# Mutating a minibinder against a Mobiluncus GntR regulator

The target is a GntR family transcriptional regulator from Mobiluncus.

Target sequence: MDFDTGTPIWRQLLDDFSRRITSGAWERGSQIPSVRDLSAEYGVNPNTMQKALTELERTGLVASRRGLGRFVTEDIRAVRELGKNLAKTSVRNFITDMKTLGLSLSEAQDLLNSQWKGRD

Starting binder sequence: HYYYYNMTREQIARLFRSLVRRIRRLIRRIRRLQRRGRNTRGLRRRLRRLMDELDDAADFFWRNGQGAQVNEFLQQQKELHDLQEEIEAAA

All structures and binding outcomes here are computational predictions, and none has been measured.

## 1. Asp56Glu/Leu74Tyr

Asp56, on the binder's second helix, grazes target Pro8 and Ile9. Leu74, on the third helix, rests against target Asn45 and hydrogen bonds to Asn47 through its backbone. Enlarging both leaves the predicted hold on the target about as it was, so the starting design remains the baseline.

Tyr74 keeps the backbone bond and lies against target Pro46 and Asn47. Binder Gln77 gains a bond to target Thr48, while binder Arg63 loses its bonds to Met1 and Tyr42. The gains and losses may cancel.

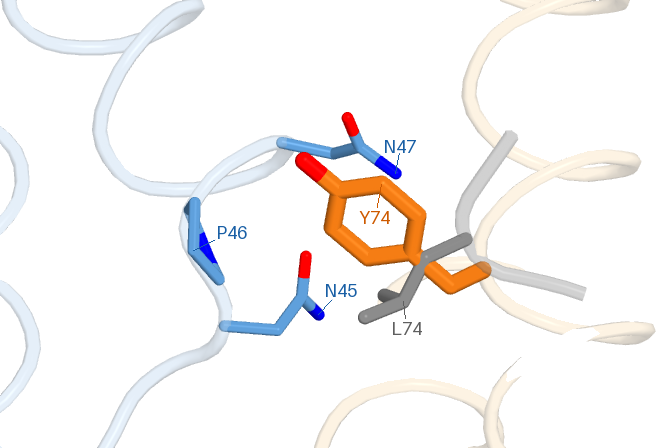
Leu74Tyr beside target Asn45, Pro46 and Asn47, with the old side chain gray, the new one orange and target residues blue. Here and below, any dashes link polar atoms that lie close in one sampled model; only those that persist from model to model count as bonds in the text.

## 2. Asp59Leu/Trp62Glu/Glu85Asp

Binder Asp59 touches target Ile9 and Val44 and hydrogen bonds to Asn45 and Thr48. Trp62 covers target Val44, Asn45 and Pro46, while Glu85 just reaches Thr54 and Arg58. With all three mutated, the binder is predicted to hold the target less firmly, and the baseline stays.

No reliable bound structure emerges. Trading a broad aromatic ring for a charged side chain plausibly costs packing, but this candidate cannot separate the mutations.

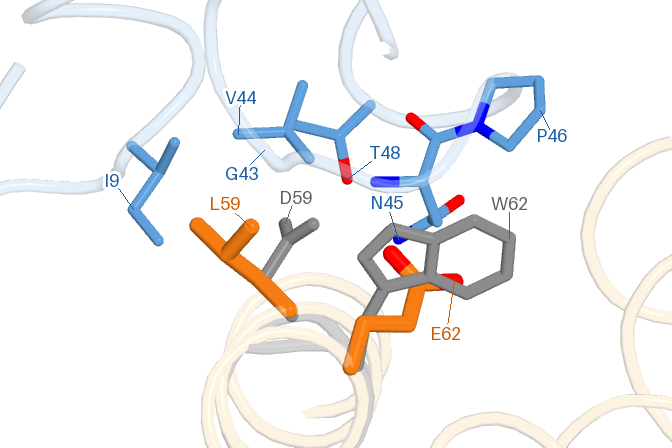
Asp59Leu/Trp62Glu overlaid on the baseline pose, near target Ile9, Val44, Asn45 and Pro46.

## 3. Asp55Asn/Asp59Glu

Binder Asp55, which brushes target Asn45, Thr48 and Lys51, loses its charge. Asp59, bonded to target Asn45 and Thr48, grows by one carbon. The pair appears to impair predicted binding and is dropped.

The binder's placement is uncertain. A longer acid may fit poorly at position 59, or neutralizing position 55 may weaken an attraction to target Lys51.

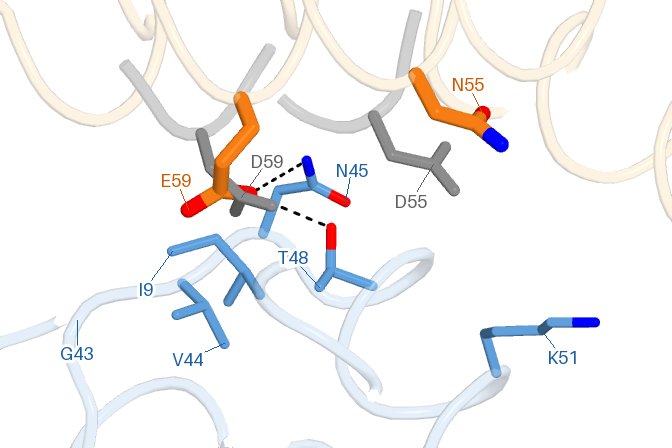
Asp55Asn/Asp59Glu with target Ile9, Asn45, Thr48 and Lys51.

## 4. Leu74Glu/Gln77Phe/Glu85Asp

On the binder's third helix, Leu74 leans on target Asn45, Gln77 hydrogen bonds to Asn47, and Glu85 skims Thr54 and Arg58. These mutations leave the modelled hold looser than the baseline's and are not kept.

There is no trustworthy pose to inspect. Phenylalanine cannot reproduce glutamine's side-chain hydrogen bond, which is one possible cause, and the new charge at position 74 is another.

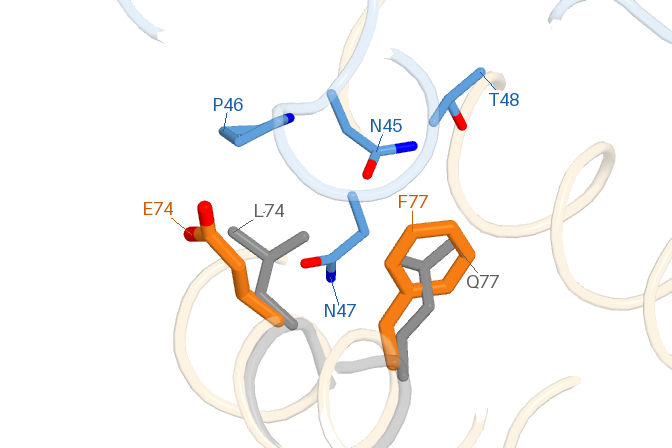
Leu74Glu/Gln77Phe overlaid on the baseline pose, with target Asn45 through Thr48.

## 5. Gln69Glu

Gln69 sits on the binder's third helix and has no lasting contact with the target. With glutamate there, the binder is predicted to hold the target more firmly, and this candidate becomes the baseline.

Glu69 also stays out of the interface. Elsewhere, binder Asp55 forms a salt bridge with target Lys51, and binder Gln77 adds hydrogen bonds to Asn45 and Thr48. The effect seems indirect, perhaps a small change in how the helices sit.

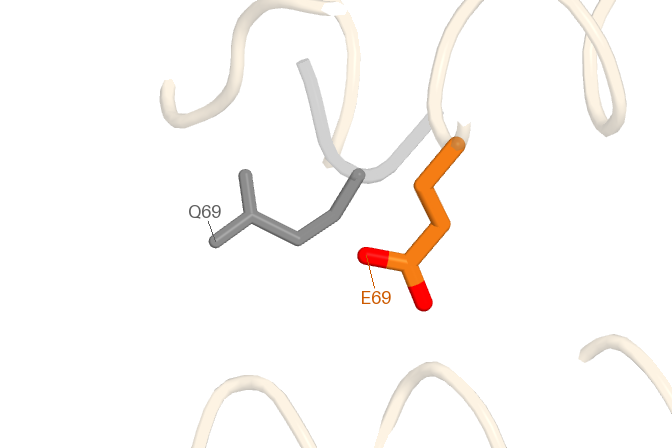
Gln69Glu, with the earlier binder overlaid on the candidate's pose and no target residue near enough to draw.

## 6. Asp52Phe/Leu74Asn/Gln84Asp

Binder Asp52 lies against target Pro8 and hydrogen bonds to Trp10. Leu74 meets target Asn45 and Asn47, and Gln84 now only grazes Lys51. Replacing all three appears to impair predicted binding severely, so the baseline stands.

The complex cannot be modelled with confidence. Phenylalanine's side chain cannot take over the bond to target Trp10, and asparagine offers less nonpolar surface than leucine, but the blame could lie with any of the mutations.

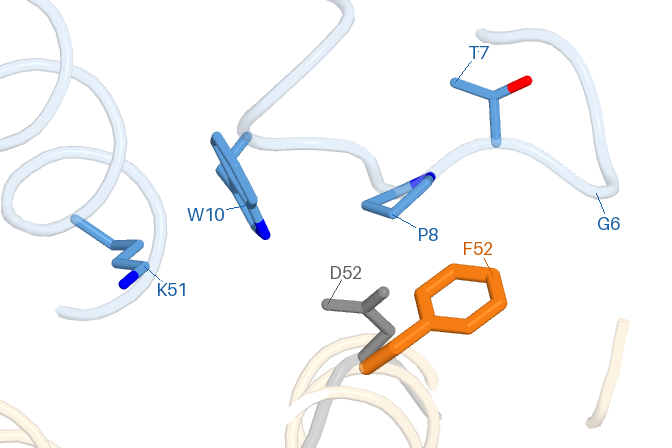
Asp52Phe near target Pro8, Trp10 and Lys51.

## 7. Asn6Gly/Asp59Leu

Asn6 is in a binder loop with no steady target contact. Binder Asp59 hydrogen bonds to target Asn45 and Thr48 while pressed against Ile9 and Val44. Asn6Gly/Asp59Leu leaves the predicted hold far tighter, and both mutations carry forward.

Leu59 gives up those bonds and nestles among target Phe3, Ile9 and Val44. Binder Asp52 also loses its bond to Trp10, and Arg63 its contact with target Phe3. Covering this hydrophobic patch probably outweighs the losses, since an aspartate pays heavily to shed water there. Gly6 makes no contact, though it could contribute indirectly. Candidate 2 also contained Asp59Leu, which suggests that its companion mutations masked a useful change.

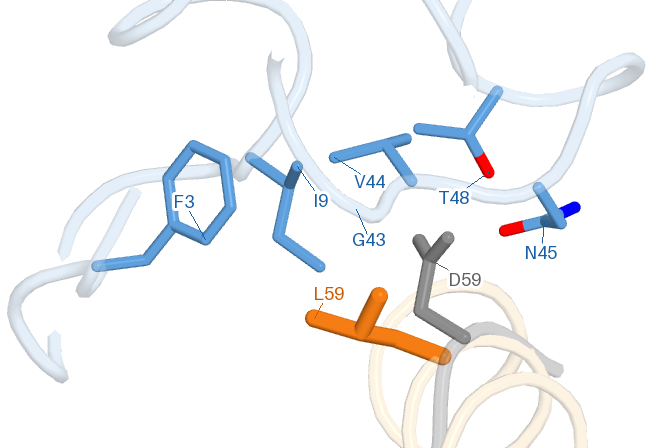
Asp59Leu among target Phe3, Ile9, Val44, Asn45 and Thr48.

## 8. Ile12Val

Ile12, on the binder's first helix, does not engage the target. With valine in its place, the binder is expected to hold the target about as firmly, and the baseline is unchanged.

Val12 makes no steady contact either. The binder seems to tolerate losing one carbon at this position.

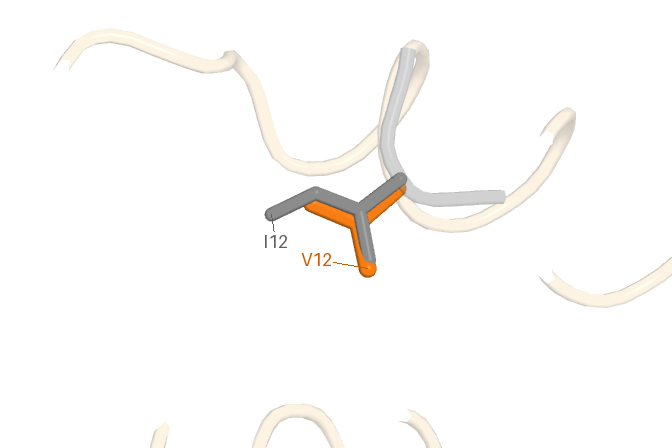
Ile12Val, with no target residue close enough to show.

## 9. Tyr3Phe/Ile12Val/Asp56Val

Neither Tyr3, in a binder loop, nor Ile12 touches the target consistently, and binder Asp56 only brushes target Ile9. Mutating them together appears to improve predicted binding, and all three changes enter the baseline.

The binder's new Phe3 settles against the target's Phe3 and Thr5, and Val56 packs against target Ile9, although the salt bridge from binder Asp55 to Lys51 disappears. Both side chains plausibly extend the nonpolar contact around Leu59. Ile12Val is neutral alone, so the gain likely comes from one or both of the others.

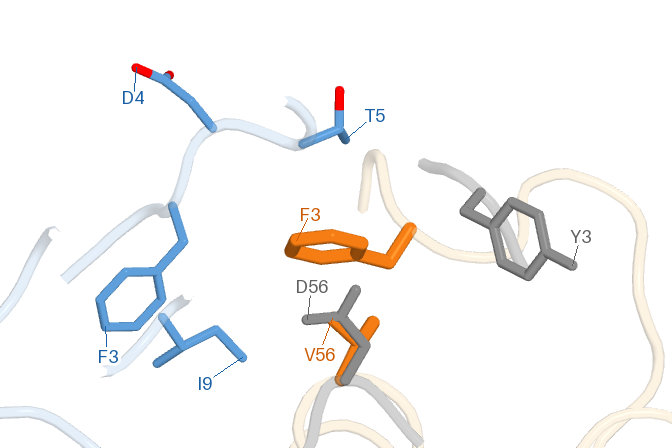
Tyr3Phe/Asp56Val with target Phe3, Asp4, Thr5 and Ile9.

## 10. Leu19Phe/Leu59Asp

Leu19 lies on the binder's first helix, outside the interface, while Leu59 covers target Phe3, Ile9 and Val44. These mutations leave the computed hold looser and are discarded.

Asp59 hydrogen bonds to target Thr48 and the Ile9 backbone, and new polar links join binder Asp52 to target Arg11 and binder Asp55 to Trp10. However, binder Phe3 loses its packing and Arg63 its bond to target Met1. The added polar contacts apparently cannot replace hydrophobic burial, although Phe19, still outside the interface, may matter too.

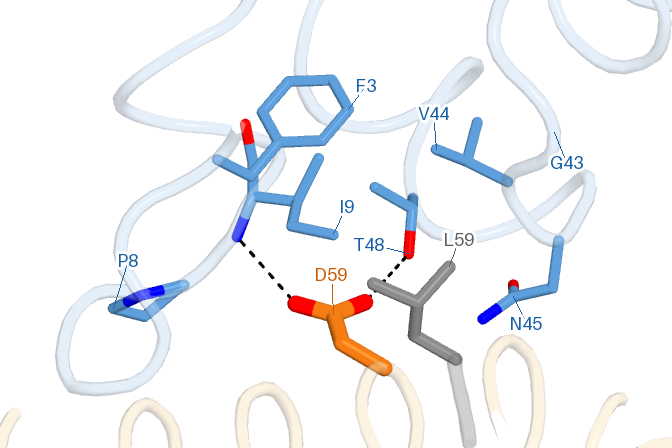
Leu59Asp with target Phe3, Pro8, Ile9, Val44 and Thr48.

## 11. Leu59Tyr

This candidate puts an aromatic ring where binder Leu59 meets target Phe3, Ile9 and Val44. With Leu59Tyr, the binder is predicted to hold the target far less firmly, so leucine stays.

Tyr59 touches the same residues, and binder Phe60 picks up target Thr5. But the binder's Phe3 parts from the target's Phe3, and Arg63 loses its bonds to the backbone of target Met1 and Tyr42. Tyrosine is probably too bulky, reaching the patch at the expense of neighboring contacts.

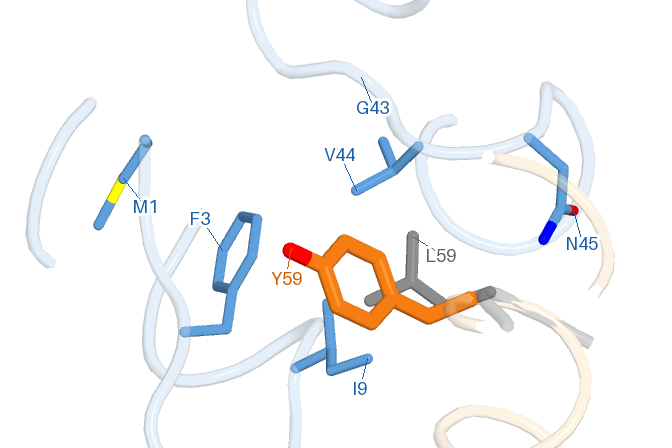
Leu59Tyr with target Met1, Phe3, Ile9 and Val44.

## 12. Asp52Glu/Leu74Trp

In the current baseline, binder Asp52 touches target Pro8 and again bonds to Trp10, while Leu74 sits by Asn45 and Asn47. Enlarging both appears to impair modelled binding greatly, and neither change is kept.

No dependable pose is available. Glutamate may overshoot target Trp10, or tryptophan may fit poorly at position 74. Tyrosine is tolerated there in candidate 1, so a ring is not necessarily a problem.

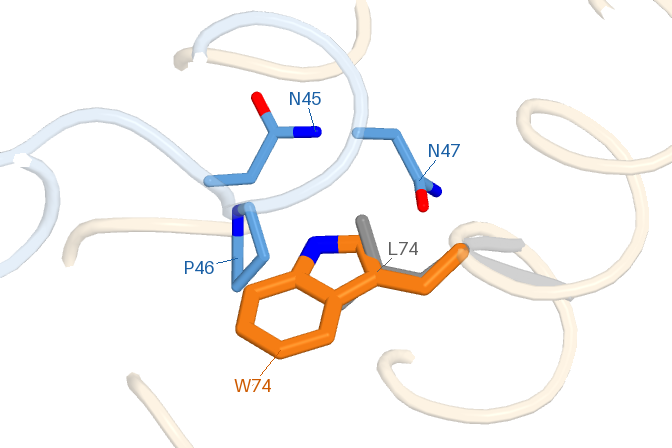
Leu74Trp overlaid on the baseline pose, beside target Asn45, Pro46 and Asn47.

## 13. Arg63Leu

Arg63 reaches from the binder's second helix to hydrogen bond with the backbone of target Met1, Tyr42 and Gly43. Arg63Leu leaves the predicted hold much looser, and arginine is retained.

The new contacts are uncertain, but the loss traces to this one mutation. Arginine's long side chain ends in hydrogen bond donors well suited to backbone carbonyls. Leucine has neither the reach nor the donors, which likely explains the result.

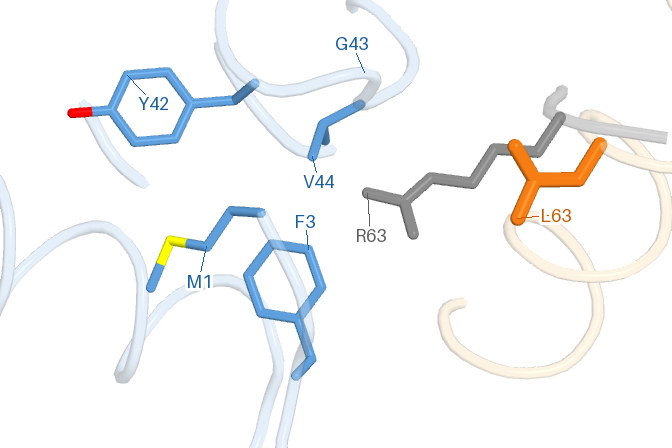
Arg63Leu overlaid on the baseline pose, near target Met1, Tyr42 and Gly43.

## 14. Gln77Asn/Gln84Asn/Glu85Lys

Binder Gln77 bonds to target Asn45, Asn47 and Thr48, and Gln84 skims Lys51. Binder Glu85 forms a salt bridge with target Arg58, close to the like-charged target Glu55. With both glutamines shortened and the charge reversed, the binder is expected to hold far less firmly. The baseline stays.

Without a convincing pose, the cause is open. Asn77 may fall short of its partners, and Lys85 may be repelled by target Arg58 more than it is attracted by Glu55.

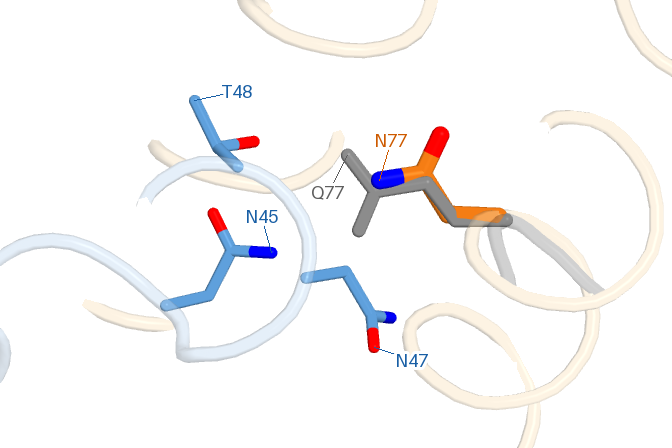
Gln77Asn overlaid on the baseline pose, with target Asn45, Asn47 and Thr48.

## 15. Asp55Lys/Ala58Trp

On the binder's second helix, Asp55 lightly touches target Ile9, Trp10 and Thr48, and Ala58 just reaches Asn45. This pair of mutations appears to impair predicted binding sharply and is set aside.

The binder finds no well-defined placement. Lysine would bring positive charge near target Lys51, and tryptophan may not fit where alanine does. A light contact need not mean there is room to spare.

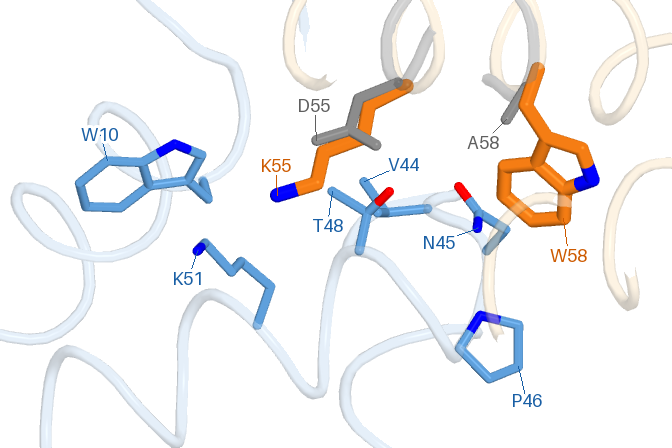
Asp55Lys/Ala58Trp overlaid on the baseline pose, near target Trp10, Asn45, Thr48 and Lys51.

## 16. Gln77Tyr/Lys78Phe

Binder Gln77 bonds to target Asn45, Asn47 and Thr48, while its neighbor Lys78 grazes Asn47. Making both aromatic leaves the computed hold far looser, so the baseline stands.

The pose is too uncertain to read, but a rigid ring probably cannot match the bonding of glutamine's amide. Phenylalanine, asparagine and tyrosine at position 77 all accompany losses, though always alongside other mutations.

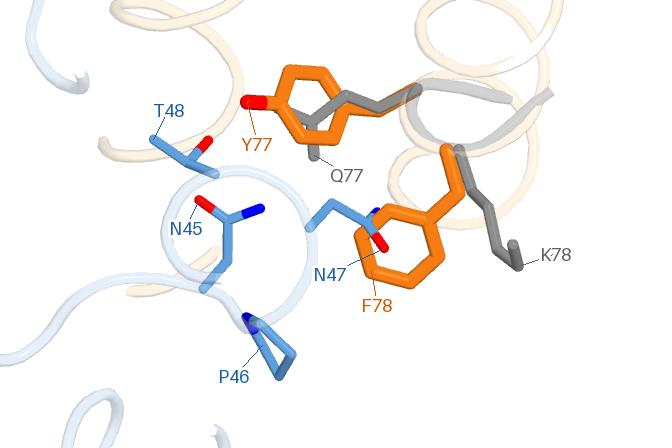
Gln77Tyr/Lys78Phe overlaid on the baseline pose, with target Asn45 through Thr48.

## 17. Leu59Asp/Lys78Gln

Binder Leu59 rests on target Phe3, Ile9 and Val44, and Lys78 brushes Asn47. With these mutations, the binder is predicted to hold the target much less firmly, and neither carries forward.

Asp59 bonds to target Asn45 but keeps only Val44 from the hydrophobic patch, while Gln78 lies against Asn47. The contact between binder Phe3 and target Phe3 disappears, as do Arg63's bonds to target Met1 and Tyr42. Together with candidate 10, this points to the loss of leucine as the likely cause.

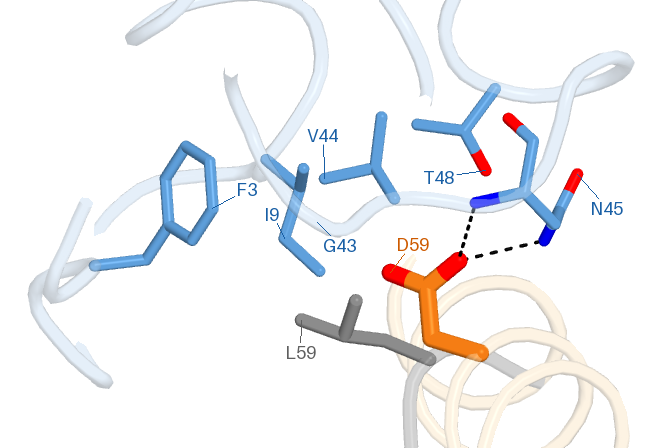
Leu59Asp beside target Phe3, Ile9, Val44 and Asn45.

## 18. Phe3Gln/Arg63Gln/Leu74Lys

Binder Phe3 contacts target Phe3 and Thr5, Arg63 bonds to the target backbone, and Leu74 leans on Asn45. Replacing them appears to impair modelled binding heavily, and the candidate is dropped.

No reliable arrangement shows what takes over from those contacts. Glutamine is shorter than arginine and uncharged, so the result fits the sensitivity of position 63 in candidate 13. Lost nonpolar packing at the other positions could add to it.

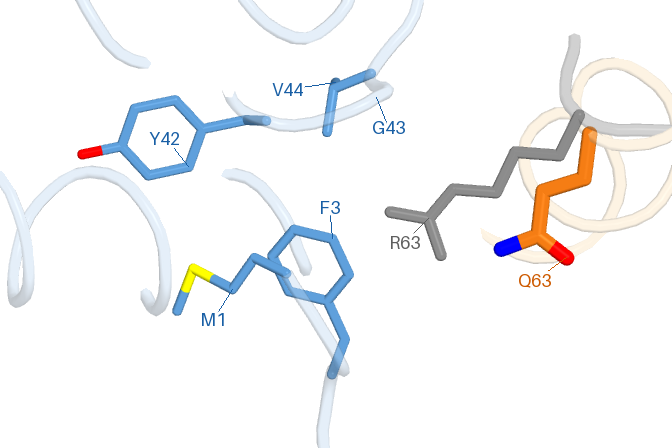
Arg63Gln overlaid on the baseline pose, near target Met1, Tyr42 and Gly43.

## 19. Trp62His/His81Asn

Binder Trp62 spans target Val44, Asn45 and Pro46, and His81 rests against Asn47. Shrinking both leaves the predicted hold looser, and the baseline is kept.

His62 no longer reaches target Pro46, and Asn81 only grazes Asn47 and Lys51. Binder Asp55 regains its salt bridge with target Lys51, while Glu85 loses its own with Arg58. Reduced packing is a likely reason, though neither mutation is tested alone.

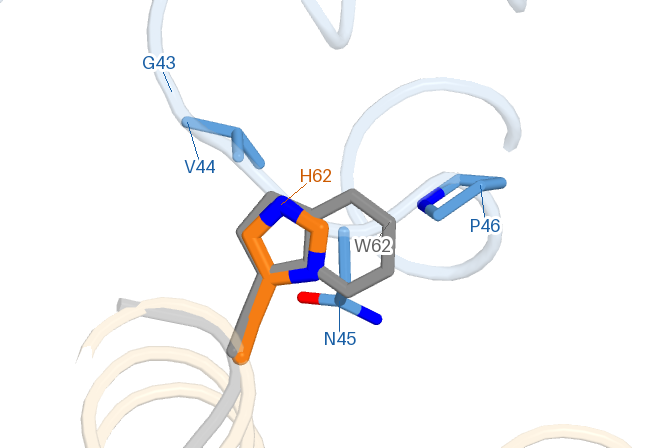
Trp62His with target Gly43, Val44, Asn45 and Pro46.

## What this target wants from a binder

The best design overall is candidate 9, which carries Tyr3Phe/Asn6Gly/Ile12Val/Asp56Val/Asp59Leu/Gln69Glu and is predicted to bind far better than the starting design.

Final binder sequence: HYFYYGMTREQVARLFRSLVRRIRRLIRRIRRLQRRGRNTRGLRRRLRRLMDELDVAALFFWRNGQGAEVNEFLQQQKELHDLQEEIEAAA

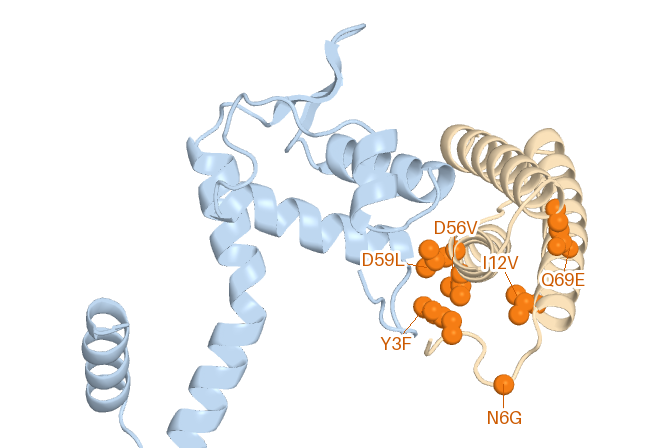
The final complex, with the target pale blue, the binder pale orange and side chains that differ from the start as orange spheres.

The predictions favor nonpolar cover for the target's Phe3, Ile9 and Val44. Leucine at binder position 59 is the best fit tried, supported by Val56 and the binder's Phe3. Beside them, a broad ring such as Trp62 spans target Val44 through Pro46.

Around that patch, they favor polar side chains with the reach to meet their partners. Binder Arg63 bonds to the backbone of target Met1, Tyr42 and Gly43, and Gln77 to target Asn45, Asn47 and Thr48. Binder Asp52 pairs with target Trp10 and Glu85 with Arg58, while Leu74 and His81 pack along Asn45 and Asn47. Of these surrounding positions, only Arg63 is tested alone. Glu69 also helps, apparently indirectly.

The predictions argue against an acid or a bulky tyrosine at binder position 59, and against replacing Arg63. More tentatively, they disfavor changing Gln77, shrinking Trp62, or combining a positive charge at position 55 with bulk at 58. At the hydrophobic patch, they prefer a well-fitting nonpolar side chain even at the cost of hydrogen bonds.